# Side-chain edits in a minibinder against a UPF0033 domain-containing protein

The starting design was a helical minibinder of 91 residues, set against helices and an adjoining loop of a UPF0033 domain-containing protein from Eubacteriales. All structures and outcomes described here were predicted by computation, and none was measured experimentally.

Target sequence: MEVKDLDCLYEPCPIPLVRASQELKKMKTGDIVVLHSDQSCIGVMAEEWAKQNNYEIKVIEVDNGEWEVYIQK

Starting binder sequence: GPPAGLAEELYAGFSEEEKEAIARAFETDPELKAILDKIKNAPEDITEADRERMEELDMKVEGDNAALFALALLRIAVHSKDYEGLVRAIN

Folding the sequences together gives this model.
Amino acid sequence: MEVKDLDCLYEPCPIPLVRASQELKKMKTGDIVVLHSDQSCIGVMAEEWAKQNNYEIKVIEVDNGEWEVYIQK
Amino acid sequence: GPPAGLAEELYAGFSEEEKEAIARAFETDPELKAILDKIKNAPEDITEADRERMEELDMKVEGDNAALFALALLRIAVHSKDYEGLVRAIN
């Protein structure tokens, strides 16, 4: 199991999800991408996107205005 | 903000099927098409109101990867001001 962190601070939605999508294509089943974002829209968009693609997802607010989004292939 | 060149980089990473779906999203979604037309024909006319409209589109894009990817490419081009990079990438 490998974990890839993507630093997406100051990137408007939906840009981080495109980056995550392309990283996940390179990864194996069970590997995890962690998005680091400061955009409040990211959680809602990521949850809908993960549902459509059958990825498991967990959204955590780690500080006021910062989120970690865990997406498992 | 997103750097110049990111739109071309991300576009190159899409499969041929994804590229076709993105092109179809630009053809069929009038709000995505309108922004793309400005990027192609009159990028100097892009305003702060246009950027705010793209934020509203973020809330409307659900369950459709192609529309989400198309919007991301537009936001990169507008924020980086690398309009020609996007136009080159999508042909």

The binder's fifth helix supplied much of the interface. Its Leu68, Phe69, Leu71, Ala72, Arg75, Ile76 and His79 lay along a largely nonpolar stretch from target Pro12 to Ser21, while its Asn65 hydrogen-bonded to target Trp49 and Asn53. On one flank, binder Leu10 and Phe14 met target Val18, and binder Glu18 formed a salt bridge with target Lys25. On the other, binder Asp58 touched target Cys13 and Met45, and binder Glu62 lay near target Glu48.

Each variant was made from, and compared with, the best design so far, called the template.

## Leucine 68 to methionine

Changing binder leucine 68 to methionine weakened predicted binding. The leucine, in the fifth helix, had rested against target Pro14 and Leu17, whereas the variant could not be placed reliably. A branched leucine may fill this site better than a longer, more flexible methionine.

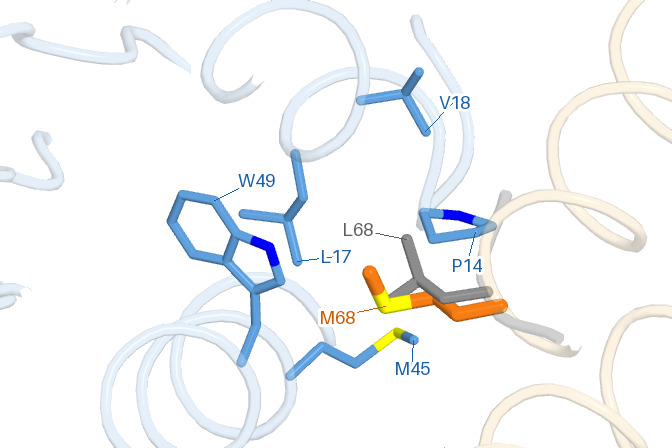
Leucine 68 to methionine, with the old side chain in gray, the new one in orange, and target Pro14, Leu17, Val18, Met45 and Trp49 in blue. Throughout, dashed lines are the polar contacts of just the one model drawn; the text follows the consensus of the predictions, so the two can differ.

## Leucine 10 to threonine

The edit of binder leucine 10 to threonine ranked lower. From the first helix, leucine had contacted target Val18 and Arg19 and made a backbone hydrogen bond to target Gln22. No dependable pose emerged with threonine, which perhaps offered too little nonpolar reach.

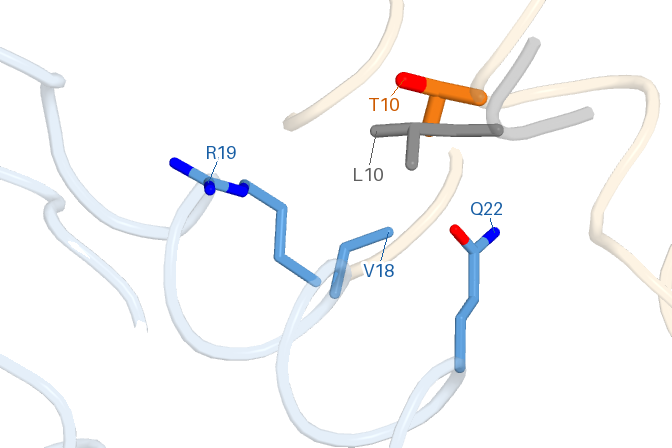
Leucine 10 to threonine, beside target Val18, Arg19 and Gln22.

## Glutamate 62 to valine

Changing binder glutamate 62 to valine made predicted binding much stronger, and this variant became the template. Glutamate, in the fourth helix, had held a negative charge near target Glu48. Valine instead nestled against target Met45, Glu48 and Trp49, and binder Met59 gained contacts with target Val44, Met45 and Glu48.

Relief of repulsion and better nonpolar packing probably both contributed. They apparently outweighed the losses elsewhere: the backbone hydrogen bond from binder Gly63 to target Gln52, and the contacts of binder Leu68 and Ala72 with target Leu17 and Pro14, respectively.

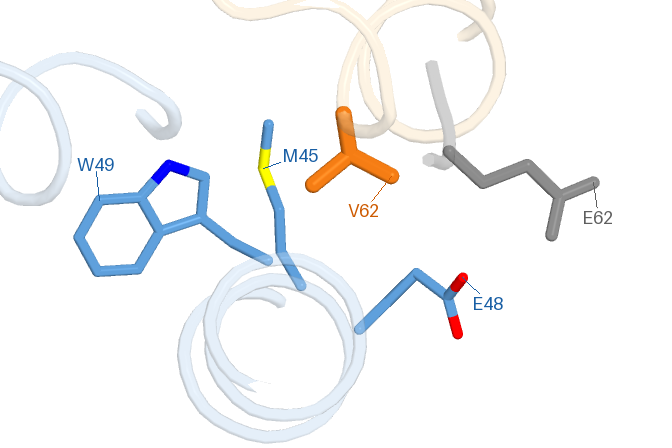
Glutamate 62 to valine, beside target Met45, Glu48 and Trp49.

## Alanine 72 to glycine

The edit of binder alanine 72 to glycine left the ranking about level and was not kept. Alanine, in the fifth helix, had leaned on target Ile15; glycine only grazed target Pro14, Ile15 and Val18. New contacts of binder Leu10 with target Arg19 and binder Phe14 with target Gln22 may have offset the missing methyl group.

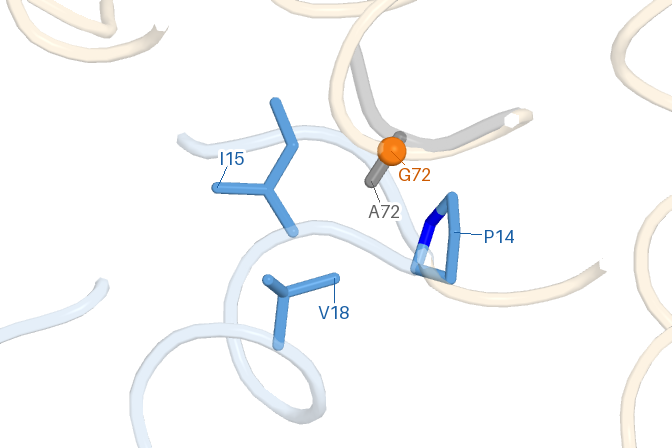
Alanine 72 to glycine, with target Pro14, Ile15 and Val18.

## Aspartate 58 to asparagine

Changing binder aspartate 58 to asparagine was expected to enhance affinity, and the edit was carried forward. In the template, this fourth-helix aspartate touched only target Met45, while asparagine also reached target Cys13. A neutral amide of similar shape plausibly costs less to bury beside these sulfur-containing side chains than a carboxylate does.

Elsewhere, binder Leu10, Gly63 and Ala72 regained their respective interactions with target Arg19, Gln52 and Pro14, and binder Phe69 lost touch with target Ser21.

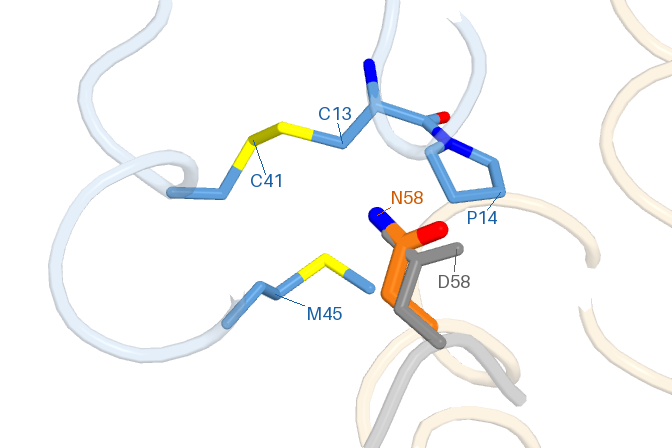
Aspartate 58 to asparagine, with target Cys13, Pro14, Cys41 and Met45.

## Glutamate 18 to arginine

Predicted binding was far weaker after the edit of binder glutamate 18 to arginine. The glutamate, in the second helix, had paired with target Lys25, and the variant had no convincing placement. The charge reversal probably replaced an attraction with a repulsion.

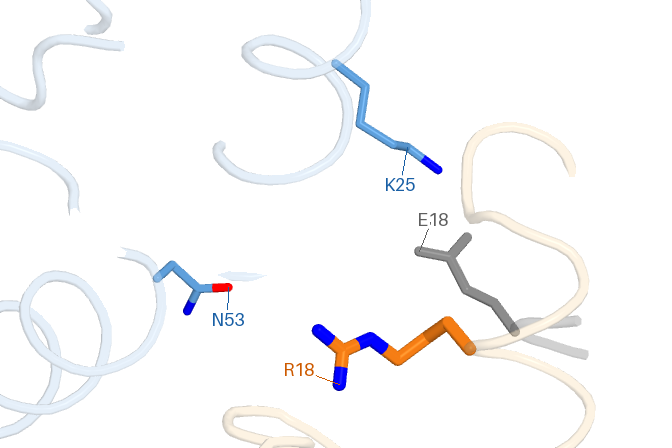
Glutamate 18 to arginine, superimposed on the template's pose, with target Lys25 and Asn53.

## Leucine 71 to asparagine

Changing binder leucine 71 to asparagine lowered the ranking sharply. Leucine had covered target Pro14 from the fifth helix, but asparagine kept no consistent contact. The binder shifted, separating its Leu10 from target Arg19 and its Met59 from target Val44 and Met45. Nonpolar packing on the proline ring thus appeared to steady the wider interface.

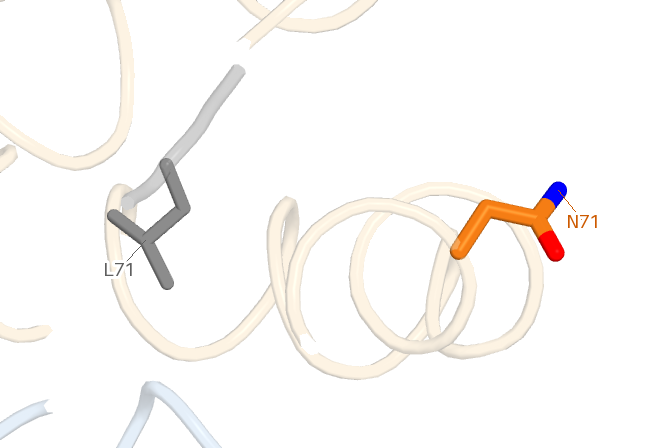
Leucine 71 to asparagine, with the template superimposed on the new pose and no target residue near enough to draw.

## Phenylalanine 14 to tyrosine

The edit of binder phenylalanine 14 to tyrosine was expected to reduce affinity. This loop residue exchanged its contact with target Val18 for one with target Gln22, which binder Leu10 now also packed against. Binder Pro2 and Ala72 parted from target Pro12 and Pro14, respectively. The added hydroxyl may have drawn the ring toward more polar surroundings.

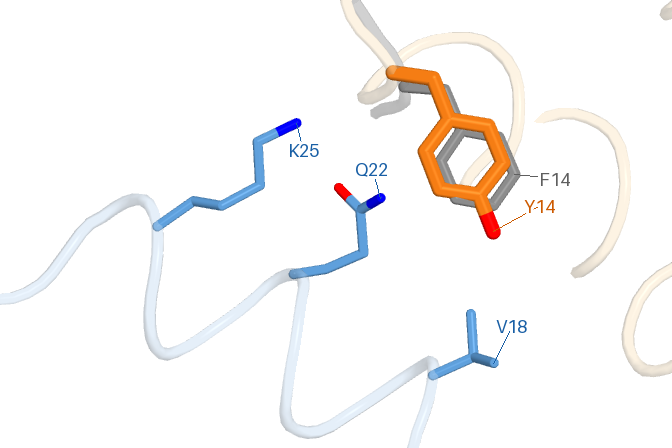
Phenylalanine 14 to tyrosine, beside target Val18, Gln22 and Lys25.

## Asparagine 58 to valine

With binder asparagine 58 changed to valine, the design ranked far lower. Asparagine had fitted against target Cys13 and Met45, whereas the variant's position was uncertain. Valine branches close to the backbone and lacks a polar group, and either feature may have been unsuitable here.

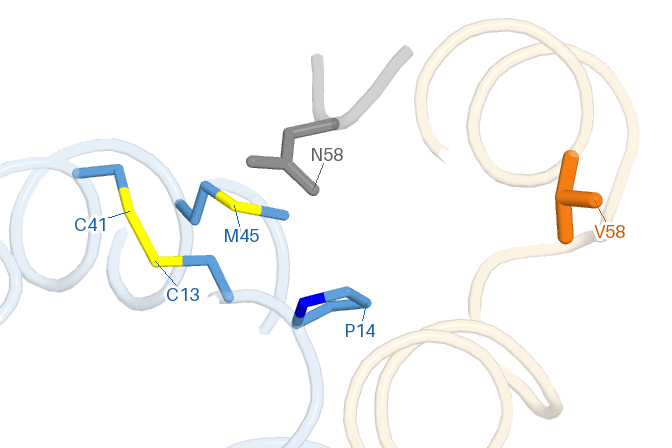
Asparagine 58 to valine, overlaid on the template's pose, with target Cys13, Pro14, Cys41 and Met45.

## Leucine 68 to tyrosine

Changing binder leucine 68 to tyrosine greatly weakened predicted binding. In this template leucine touched only target Pro14, while tyrosine also reached target Leu17 and Trp49. Binder Leu10 gained packing against target Gln22, but binder Asn65 lost its hydrogen bond to target Trp49. These contacts alone did not explain so large a drop. Together with the methionine result, it suggested a site suited to leucine's compact shape.

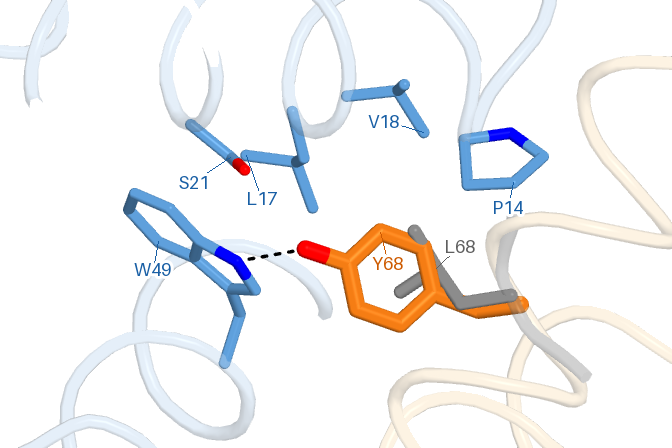
Leucine 68 to tyrosine, among target Pro14, Leu17, Val18, Ser21 and Trp49.

## Phenylalanine 69 to tyrosine

The edit of binder phenylalanine 69 to tyrosine made little difference to predicted binding, and the template stood. Either ring met target Val18 from the fifth helix. The hydrogen bond from binder Asn65 to target Trp49 disappeared here too, so its loss was unlikely to be the whole reason that tyrosine fared poorly at position 68.

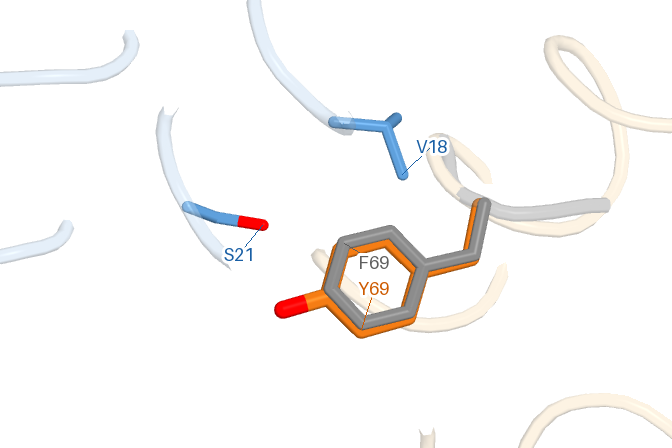
Phenylalanine 69 to tyrosine, with target Val18 and Ser21.

## Isoleucine 76 to alanine

Changing binder isoleucine 76 to alanine gave a variant that ranked higher and became the template. Isoleucine, in the fifth helix, had pressed against target Ile15, which alanine scarcely reached. Binder Pro2 left target Pro12 and Ile15, while binder His79 gained a hydrogen bond to the backbone of target Tyr10. Removing bulk may have let the helix settle more comfortably against the target loop.

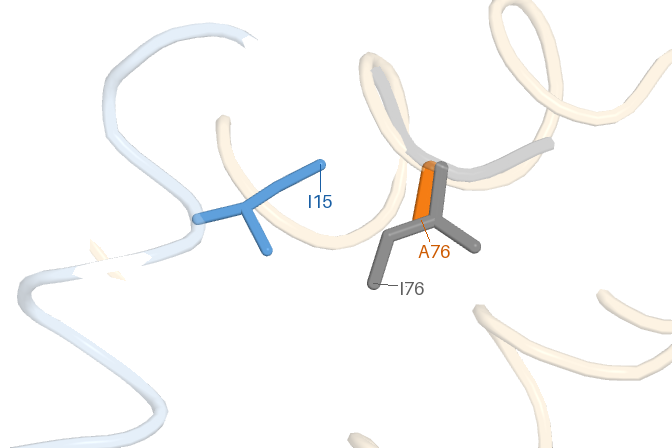
Isoleucine 76 to alanine, beside target Ile15.

## Asparagine 58 to valine alongside Ala76

On the new template, the edit of binder asparagine 58 to valine was again expected to reduce affinity greatly. The binder adopted a different pose, in which valine made no lasting contact to replace those of asparagine with target Cys13 and Met45. The preference for asparagine therefore held in both backgrounds.

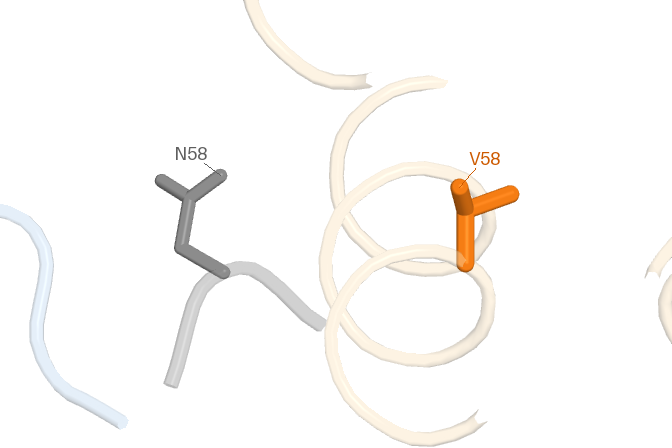
Asparagine 58 to valine, with the template overlaid on the new pose and no target residue close enough to show.

## Asparagine 58 to isoleucine

Predicted binding fell steeply on changing binder asparagine 58 to isoleucine. The fit against target Cys13 and Met45 gave way to an arrangement too uncertain to interpret. Isoleucine shares valine's branching and lack of polarity, which strengthened the inference that such side chains do not suit this site.

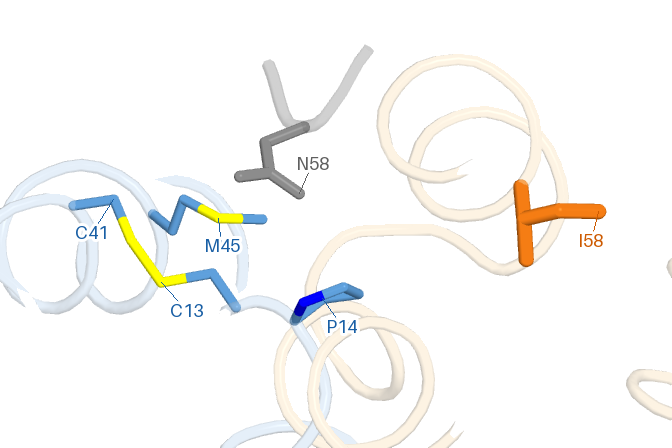
Asparagine 58 to isoleucine, superimposed on the template's pose, with target Cys13, Pro14, Cys41 and Met45.

## Glycine 63 to serine

The edit of binder glycine 63 to serine ranked about the same as the template and was not adopted. In this loop, serine rested against target Gln52, which glycine had only brushed. The closer approach to a flexible polar side chain seemed to add little.

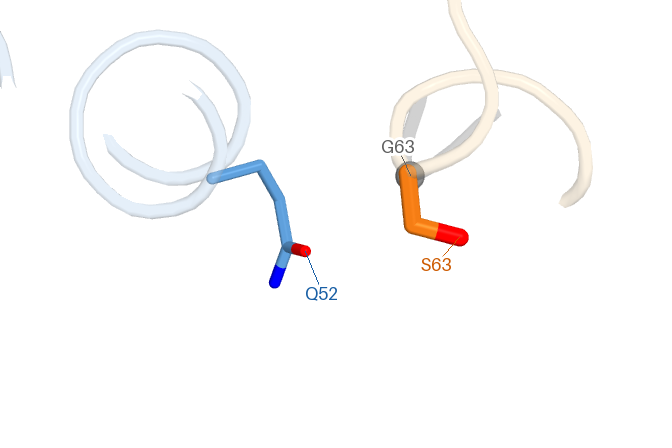
Glycine 63 to serine, beside target Gln52.

## Aspartate 64 to serine

Changing binder aspartate 64 to serine left expected affinity essentially unchanged, so aspartate stayed. This loop residue had been marginally in touch with target Gln52, and serine had no regular partner. Binder Leu68 regained contact with target Leu17 without evident benefit.

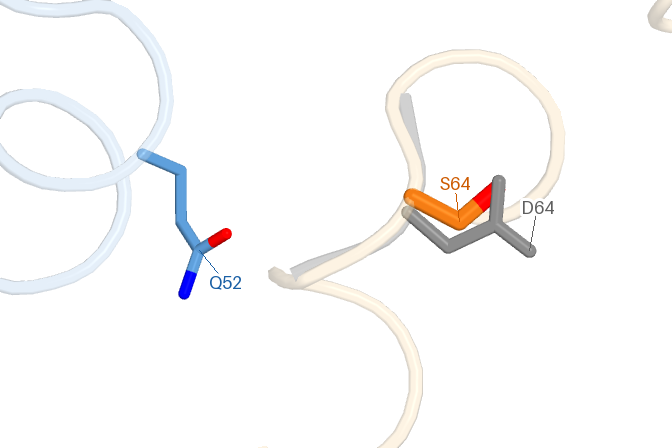
Aspartate 64 to serine, with target Gln52.

## Histidine 79 to tryptophan

The ranking held roughly steady with the edit of binder histidine 79 to tryptophan, which was not retained. Histidine had touched target Pro12 and hydrogen-bonded to the backbone of target Tyr10. Tryptophan lost that bond but spread across target Tyr10, Glu11 and Pro12. Binder Leu6 also reached target Ile15, while binder Met59 left target Glu48. The gains and losses may have cancelled.

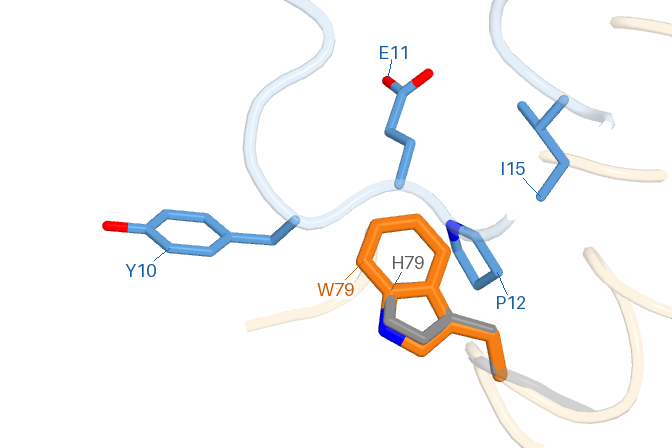
Histidine 79 to tryptophan, with target Tyr10, Glu11, Pro12 and Ile15.

## Aspartate 64 to glutamate

Changing binder aspartate 64 to glutamate had no clear effect on predicted binding, and the template remained. The faint contact with target Gln52 lapsed, as did the packing of binder Met59 against target Glu48 and the hydrogen bond from binder His79 to target Tyr10. As with serine, position 64 appeared peripheral.

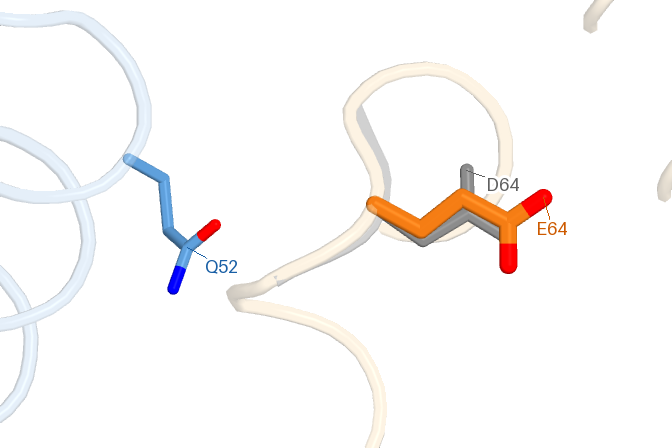
Aspartate 64 to glutamate, with target Gln52.

## Leucine 10 to serine

The edit of binder leucine 10 to serine ranked much lower. Serine preserved the backbone hydrogen bond to target Gln22 but lost leucine's contact with target Ile15, which binder Ala76 now touched. Binder Met59 and His79 lost the same interactions as in the preceding variant, where the ranking had hardly moved. The missing nonpolar side chain was therefore the likelier cause, consistent with the threonine result.

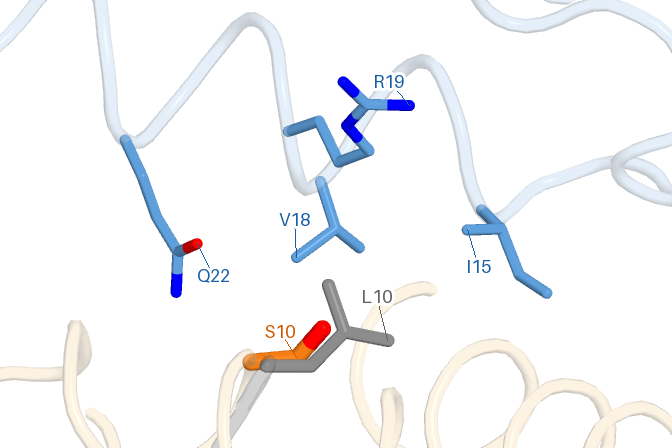
Leucine 10 to serine, among target Ile15, Val18, Arg19 and Gln22.

## The final design and the target's preferences

The best design combined glutamate 62 to valine, aspartate 58 to asparagine and isoleucine 76 to alanine. It ranked far higher than the start, and its interface was predicted with confidence.

Final binder sequence: GPPAGLAEELYAGFSEEEKEAIARAFETDPELKAILDKIKNAPEDITEADRERMEELNMKVVGDNAALFALALLRAAVHSKDYEGLVRAIN

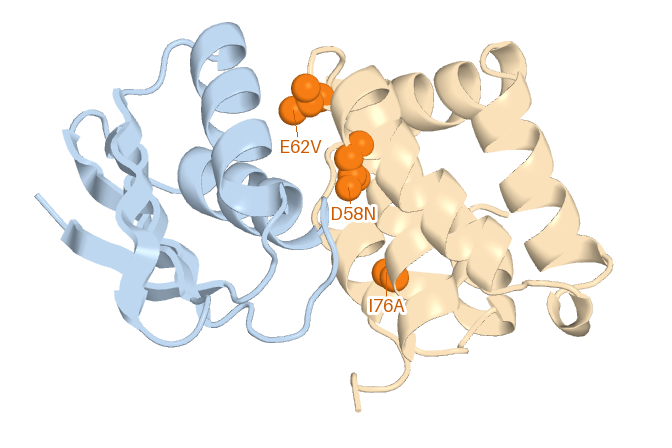
The final complex, with the target in pale blue, the binder in pale orange and the side chains that differ from the start as orange spheres.

The predictions favored nonpolar cover for target Pro14, Ile15 and Val18, supplied by leucines at binder positions 10, 68 and 71 and phenylalanine at 14. Fit appeared to matter more than bulk, since alanine outranked isoleucine at 76 and leucine outranked methionine and tyrosine at 68. Around target Met45, they favored valine at binder position 62, accompanied by Met59, and a neutral, polar asparagine at 58. Opposite target Lys25, they preferred glutamate to arginine at binder position 18.

Binder Asn65 and Arg75 provided hydrogen bonds in the final interface but were never edited, while positions 63, 64, 69, 72 and 79 tolerated the edits tried without clear gain. The features the predictions disfavored in a binder were like charges facing target Glu48 or Lys25, small polar replacements for the leucines at 10 and 71, a hydroxyl on the ring at 14, and valine or isoleucine at 58.